A strand with backbone groups free to pair, next to a helix that mixes greasy side chains with acidic ones, asks two things of a binder at once: hydrogen bonds that satisfy the strand, and a surface that can bury oil without stranding charge. That is the problem posed by this PqqD family peptide modification chaperone from Cyanophyceae, approached here with a nanobody. Every structure, gain, loss and tie described below is a computed estimate, not a measurement.

Target: MSVLKAAPAITVDSTVVCIGNQVSSSLEDGAVLLDLDSGVYYGLNSIGFYIWTLMKSPIRIGHLLSCLLEDYEVDPQVCEQEVLDLARSLASEGLIQVVTEACP
Starting nanobody: QVQLQESGGGLVQPGGSLRLSCAASGRTSSIKGMSWFRQAPGKEREFVATAGRSFGLTFYADSVQGRFTVSRDNAKNTVYLQMNSLKPEDTAVYYCAISERPGTKGNPDYWGQGTQVTVSS

Predicted complex (target, then binder):
Amino acid sequence: MSVLKAAPAITVDSTVVCIGNQVSSSLEDGAVLLDLDSGVYYGLNSIGFYIWTLMKSPIRIGHLLSCLLEDYEVDPQVCEQEVLDLARSLASEGLIQVVTEACP
Amino acid sequence: QVQLQESGGGLVQPGGSLRLSCAASGRTSSIKGMSWFRQAPGKEREFVATAGRSFGLTFYADSVQGRFTVSRDNAKNTVYLQMNSLKPEDTAVYYCAISERPGTKGNPDYWGQGTQVTVSS
């Protein structure tokens, strides 16, 4: 039996990766994910799905932000906050995790 | 504090549609998730759908996937639930709920008073 402990806060220095089993289906302007373990359906717009695909391999949030800023015309400050919000939401749903042994 | 105002409930026949709205007012700057739950008579309150703040993030219960669409207008702090192909088992009081934490479909911080949706012949 493990003691419940607080998960580390997700920051730009965190490395994250998708976990579990999901099936995705592309839509006109985004994607639908089905998490096979929980049976819950998730929707994401095109940029959100792009972020999800980047998280298929371990990725530092800061690197993810650099990819977005190269590929999309977005305000960097807004992009950082929105990416952090998305990552924290996905982690709380059990769809991604922080990799604690990833060192640069 | 945050106040929630639901609207749009009513009586509809099977196969019909309704659109629910819920506007949040007060201290709205920290709103992360805006959600819908429902409770049928004699049953536990159950999750229906959540609209996350960013990147079009949405969550749906299996029982409503493909029939219901949740959306939000961040400028108006309003969440909507478009309910199509309604069935008698969708009859319930629908509650608007908000969370100040990301992705928390089961742990809202504030609840509305509810609006009745009745699907009956």

Numbering runs sequentially along each chain, not by an antibody scheme. On the target, the strand is G39 to N45; I47, G48, I51, V83 and L86 supply the greasy helical surface, and E82, D85 and E93 the acid. In the starting nanobody, CDR2 lies along the strand, with F55 reaching the helices, while K32 in CDR1 and K105 in CDR3 form salt bridges with D85 and E93.

The first variant is S54T/F55W/G56A, all in CDR2. S54 packs against target E82; F55 sits among I47, G48, I51, E82, V83 and L86 and pairs backbone to backbone with N45; G56 only grazes G43 to N45. Modeling suggests that, upon these swaps, the binder loses much of its affinity for the target. No reliable placement remains, so there are no new contacts to read. The larger indole may not fit where the phenyl sat, but the three swaps are not separated. The starting design remains the incumbent.

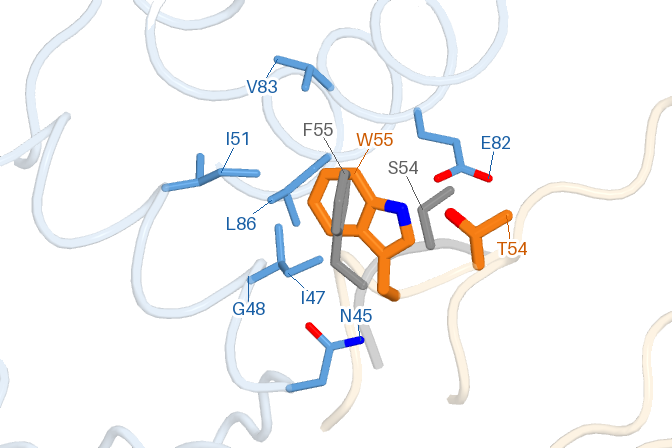
Close-up of F55W and S54T, the variant laid onto the earlier design's pose, with the old side chains gray, the new ones orange and target residues N45, I47, G48, I51, E82, V83 and L86 blue. The close-ups each come from a single predicted structure, whose polar contacts are dashed; the description keeps to bonds found in a majority of the models.

Next comes S54G/R101G/K105A. S54 packs against E82, R101 in CDR3 has no steady partner, and K105 holds its salt bridge with E93. For this variant, predicted affinity for the target is far worse, and the model cannot settle on a pose. Losing the lysine's positive charge opposite E93 is a plausible contributor, though not an isolated one. The incumbent stays.

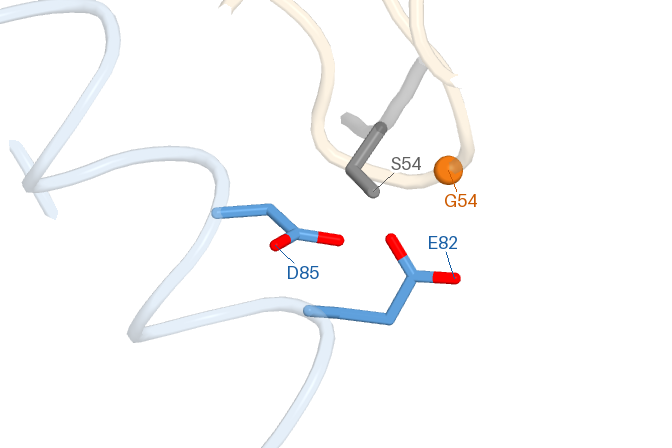
Close-up of S54G, with target residues E82 and D85.

L57P/T58S/G103N is tried on the same background. L57 packs on target L44 and L86; T58 pairs with the G43 backbone through both its own backbone and its side chain; G103 offers a backbone hydrogen bond to S89. Relative to the incumbent, the trio seems to strongly disfavor complex formation, again by prediction and again without a dependable pose. Proline has no backbone NH to donate and is a poor guest in a strand-like segment, which may matter here. The incumbent is unchanged.

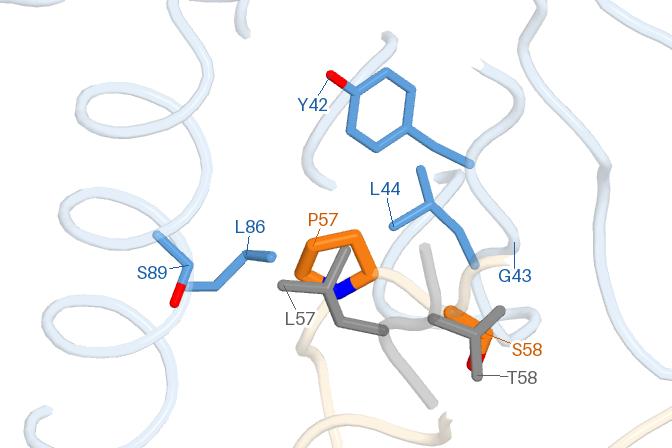
Close-up of L57P and T58S, with target residues Y42, G43, L44, L86 and S89.

P102D/K105P/N107Y moves wholly into CDR3. P102 packs on R88 and S89, K105 bridges to E93, and N107 touches nothing steadily. Modeling suggests that, upon these swaps, the binder roughly retains its affinity for the target. D102 now forms a salt bridge with R88 but also lies near D85, a like charge, while P105 and Y107 find no steady partner. The new bridge may offset the lost one. A tie does not displace the incumbent.

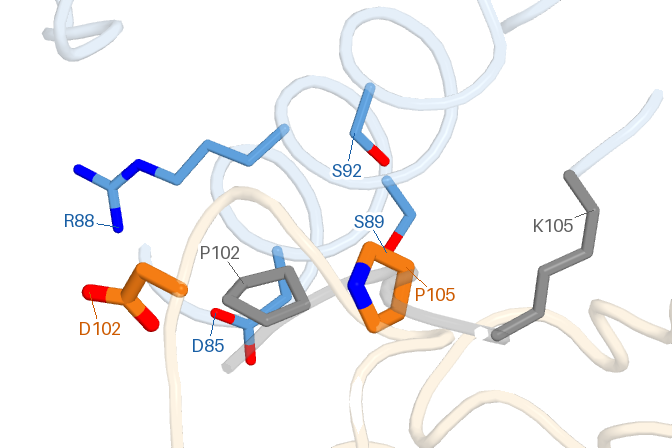
Close-up of P102D and K105P, the old binder laid onto the new pose, with target residues D85, R88, S89 and S92.

F59G/T104R pairs a CDR2 swap with a CDR3 one. F59 packs on target Y42 and E93; T104 merely grazes S92 and E93. For this variant, predicted affinity for the target is better. G59 keeps only slight contact with V40 to Y42, whereas R104 packs on V40 and its backbone hydrogen-bonds to E93. A positive side chain near that acid is a reasonable source of the gain, but the swaps were made together. This variant becomes the incumbent.

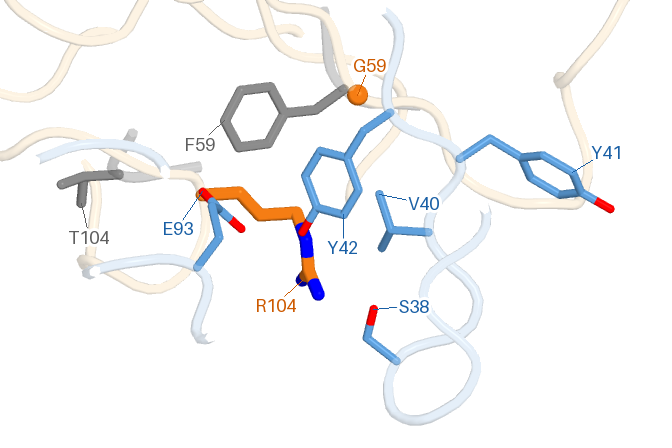
Close-up of F59G and T104R, with target residues S38, V40, Y41, Y42 and E93.

On the new background, F55I/G103P is tested. F55 still fills its place between the helices and pairs with N45; G103 brushes S89, S92 and E93. Relative to the incumbent, the pair seems to strongly disfavor complex formation in the model, which finds no trustworthy pose. Isoleucine is greasy but smaller and not aromatic, so it may fill the site poorly; G103P clouds the reading. The incumbent holds.

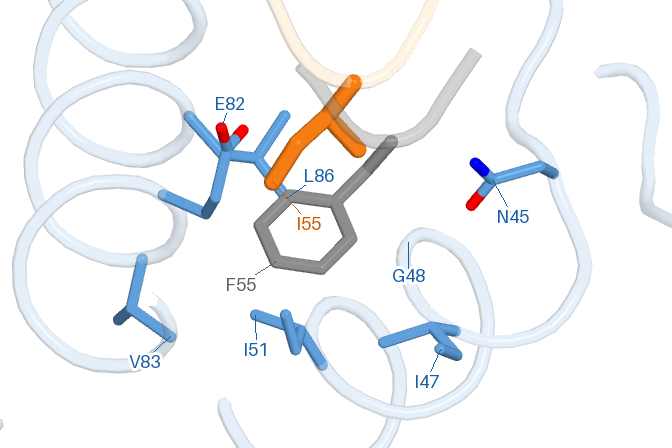
Close-up of F55I, with target residues N45, I47, G48, I51, E82, V83 and L86.

F55Y/T58D/R104E touches three contact positions: F55 among the helices, T58 on the G43 backbone, and R104 against V40 and E93. Modeling suggests that, upon these swaps, the binder loses much of its affinity for the target, with no confident placement. R104E sets a negative charge near E93, where repulsion is likely, yet any of the three could be responsible. The incumbent is kept.

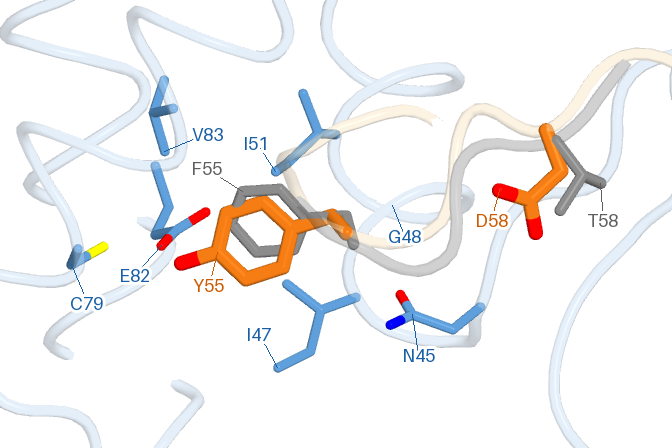
Close-up of F55Y and T58D, with target residues N45, I47, G48, I51, C79, E82 and V83.

G56D/G59S/G103S replaces three glycines, each of which makes only light contact: G56 with G43 to N45, G59 with V40 to Y42, and G103 with S89, S92 and E93. For this variant, predicted affinity for the target is about the same. D56 packs on N45, S59 packs on Y42, and S103 still only brushes S92 and E93. Elsewhere K32 gives up its salt bridge with D85, while R53 and S54 take up contacts with that same acid. Gains and losses plausibly cancel. The incumbent is retained.

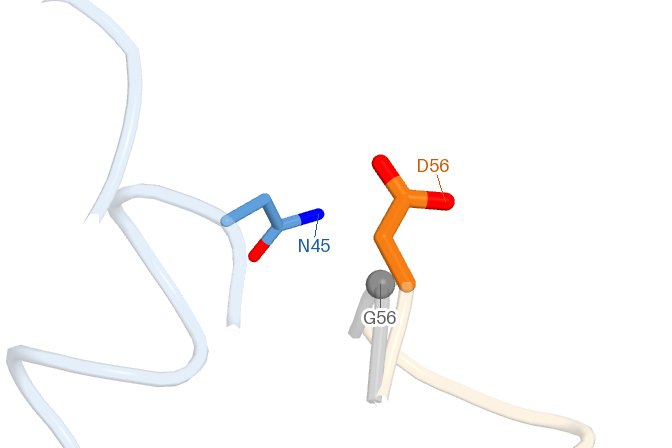
Close-up of G56D, with target residue N45.

S54K/T58A/R104Y follows. S54 packs on E82, T58 holds the G43 backbone, and R104 lies on V40 with its backbone bonded to E93. Relative to the incumbent, the trio seems to strongly disfavor complex formation, by prediction, and the pose is lost. T58A removes a hydroxyl that bonds to the strand, and R104Y removes a positive charge near E93; either may contribute. The incumbent stands.

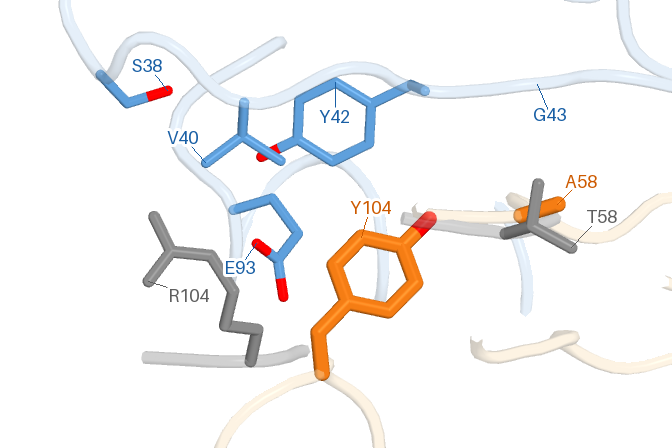
Close-up of R104Y and T58A, with target residues S38, V40, Y42, G43 and E93.

F55A/K105Y returns to the helical site. F55 makes its usual broad apolar contact, and K105 now packs on E93 rather than bridging to it. Modeling suggests that, upon these swaps, the binder loses much of its affinity for the target, and no pose is reliable. Alanine leaves most of the phenyl's volume empty, a likely cost, though K105Y is not ruled out. Nothing is carried forward.

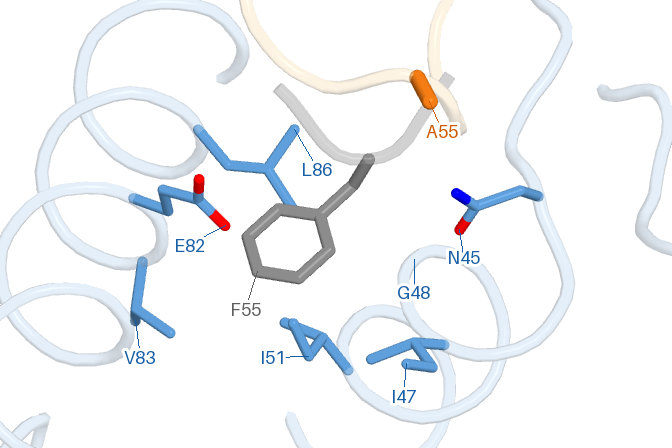
Close-up of F55A, the variant laid onto the earlier design's pose, with target residues N45, I47, G48, I51, E82, V83 and L86.

R53K/F55V keeps the charge at 53 and trims the side chain at 55. R53 lightly touches D85; F55 is buried as before. For this variant, predicted affinity for the target is far worse, without a usable pose. Since lysine preserves the positive charge, the smaller valine is the likelier weakness, but that remains an inference. The incumbent is unchanged.

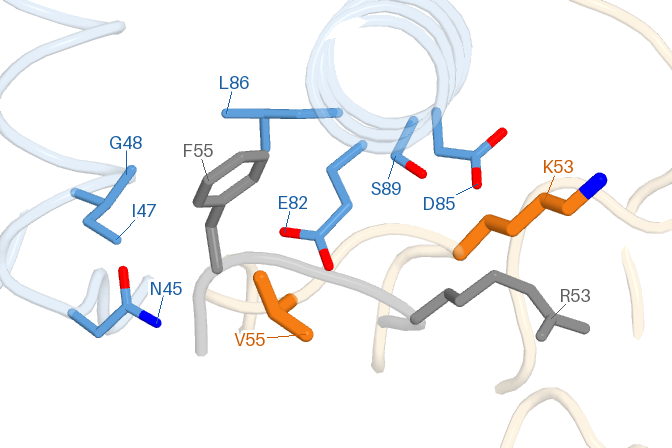
Close-up of F55V and R53K, with target residues N45, I47, G48, E82, D85, L86 and S89.

G56I/P102E/G103R adds bulk and charge. G56 and G103 make only passing contacts, while P102 packs on R88 and S89 and its backbone bonds to S92. Relative to the incumbent, the trio seems to strongly disfavor complex formation in the model, and no placement is trusted. Two glycines giving way to large side chains may cause crowding, but the swaps cannot be told apart. The incumbent remains.

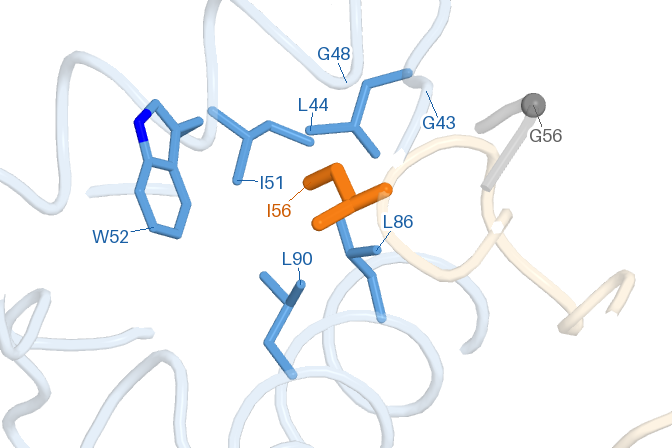
Close-up of G56I, the variant laid onto the earlier design's pose, with target residues G43, L44, G48, I51, W52, L86 and L90.

L57M/G59F changes two CDR2 neighbors. L57 packs on L44 and L86; G59 skims V40 to Y42. Modeling suggests that, upon these swaps, the binder loses much of its affinity for the target, again with no clear pose. Methionine is also apolar, and F59 was present in the starting design, so simple chemistry does not explain the size of the drop. The incumbent stays.

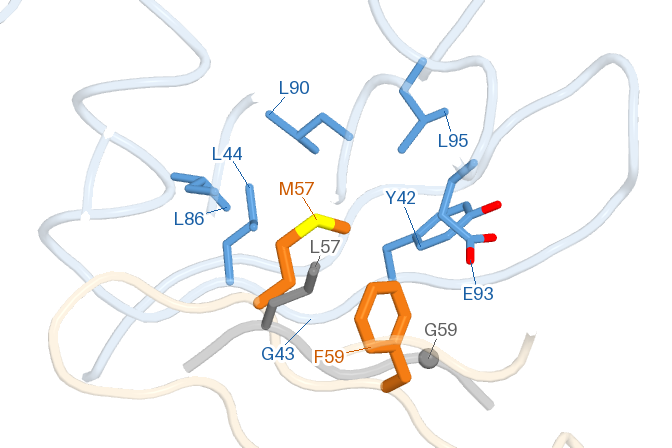
Close-up of L57M and G59F, with target residues Y42, G43, L44, L86, L90, E93 and L95.

S54T/F55K/T58S is next. S54 packs on E82, F55 occupies the greasy site, and T58 pairs with G43. For this variant, predicted affinity for the target is far worse, and the pose dissolves. Serine keeps the hydroxyl at 58, so the more probable fault is F55K, which brings a charge to a largely apolar site. The incumbent is kept.

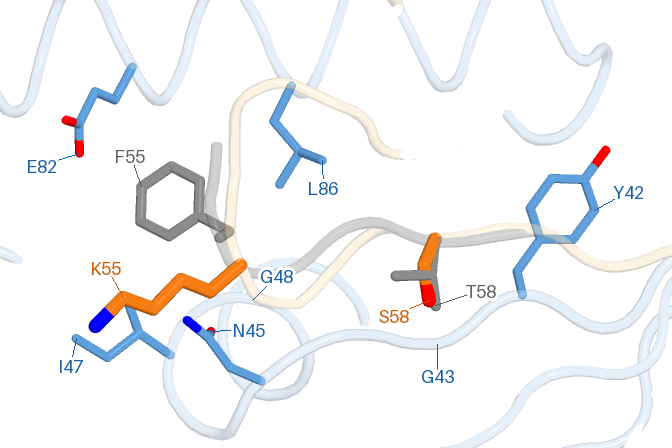
Close-up of F55K and T58S, the variant laid onto the earlier design's pose, with target residues Y42, G43, N45, I47, G48, E82 and L86.

G33A/K105A/G106E involves one contact residue: K105 packs on E93, while G33 and G106 have no steady partner. Relative to the incumbent, the trio seems to favor complex formation, a plain predicted gain. Yet A33, A105 and E106 make no steady contacts either, so the contacts do not explain it. This variant becomes the incumbent.

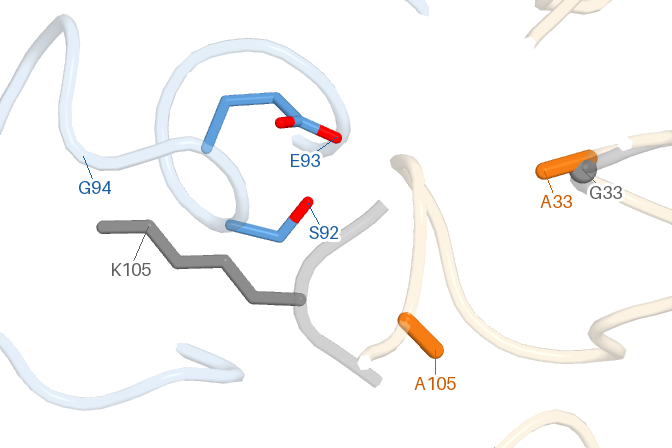
Close-up of K105A and G33A, with target residues S92, E93 and G94.

F55T/P102A is made on that background. F55 holds its place between the helices, and P102 packs on R88 and S89 with a backbone bond to S92. Modeling suggests that, upon these swaps, the binder loses much of its affinity for the target, and no pose holds. Threonine is smaller and more polar than phenylalanine, a likely mismatch, with P102A a possible accomplice. The incumbent holds.

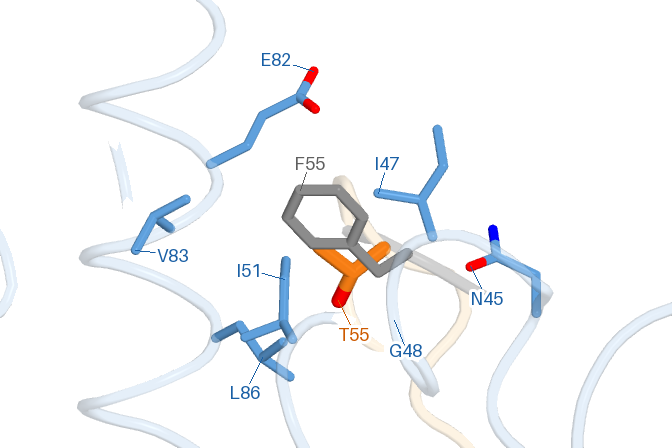
Close-up of F55T, with target residues N45, I47, G48, I51, E82, V83 and L86.

G52L/S54G/R101G brings back two swaps seen earlier beside K105A, now with A105 already in place. G52 and R101 have no steady contact; S54 packs on E82. For this variant, predicted affinity for the target is far better. L52 packs on E93, and G54 only grazes E82, D85 and L86. R53 now packs on D85 and its backbone bonds to S89, while F55 gains a backbone bond to N45; P102 loses its hold on R88 and S92. The closer approach of R53 to an opposite charge may help, but credit is shared. This variant is the new incumbent.

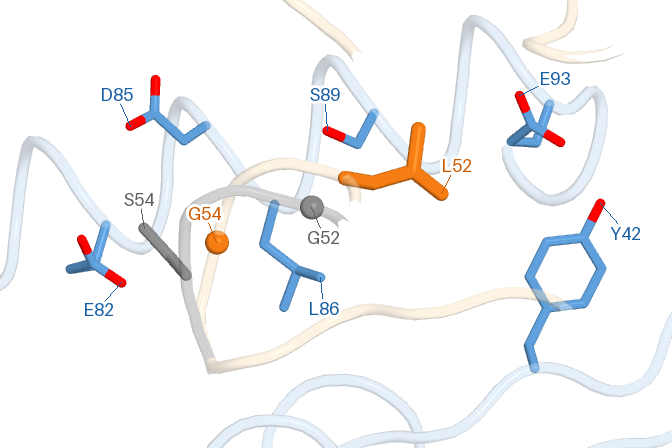
Close-up of S54G and G52L, with target residues Y42, E82, D85, L86, S89 and E93.

G59F/R104K/E106D is tried against it. G59 skims V40 to Y42; R104 pairs with the S92 backbone, bonds through its side chain to the E93 backbone and packs on E93; E106 grazes V40. Relative to the incumbent, the trio seems to strongly disfavor complex formation, by prediction, with no confident pose. Both R104K and E106D conserve charge, so charge alone does not account for the loss. The incumbent is not replaced.

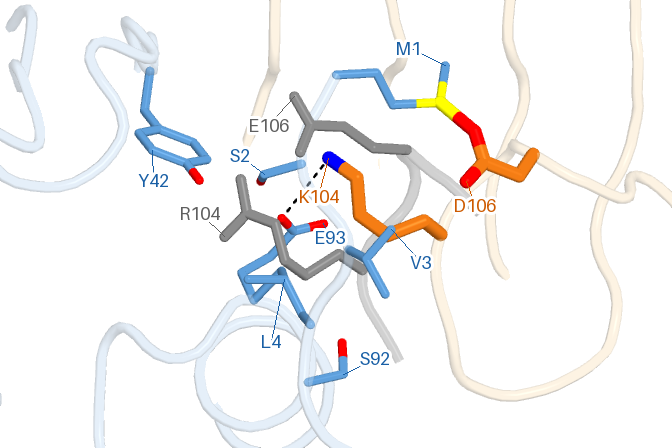
Close-up of R104K and E106D, with target residues M1, S2, V3, L4, Y42, S92 and E93.

The best design overall is therefore the G52L/S54G/R101G variant, which also carries F59G, T104R, G33A, K105A and G106E. It is predicted to bind far better than the starting nanobody.

Final nanobody: QVQLQESGGGLVQPGGSLRLSCAASGRTSSIKAMSWFRQAPGKEREFVATALRGFGLTGYADSVQGRFTVSRDNAKNTVYLQMNSLKPEDTAVYYCAISEGPGRAENPDYWGQGTQVTVSS

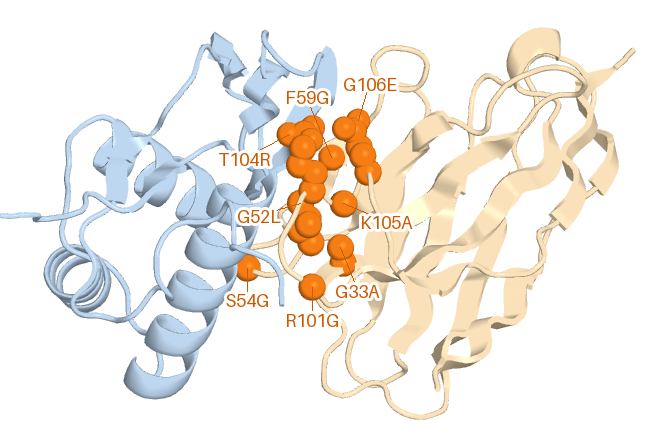
The whole final complex, target pale blue and binder pale orange, with side chains that differ from the start shown as orange spheres.

What the predictions favor, above all, is phenylalanine at binder position 55, set among target I47, G48, I51, V83 and L86. W, Y, I, V, A, T and K all fail there, which hints at a need for both the size and the apolar character of phenyl, although each came with other swaps. Beside it, L57 supplies apolar packing on L44 and L86, and T58 pairs with the G43 backbone; no replacement at either position survives, again always in company.

Toward the acidic residues, the model favors R53 near D85 and R104 near E93. E, Y and K at 104 all accompany losses, so a positive charge may not be enough. L52 on E93 arrives with the largest gain, but not alone. K105 looks dispensable: its salt bridge is gone from the best design.

Small residues suit 54 and 59 in the final background. G59S is tolerated, while G59F twice accompanies a collapse. S54G appears in both a failure and the best design, so its value seems to depend on its surroundings. The predictions advise against altering F55, putting negative charge near E93, or adding bulk at 56 and 103, with the last point the least certain.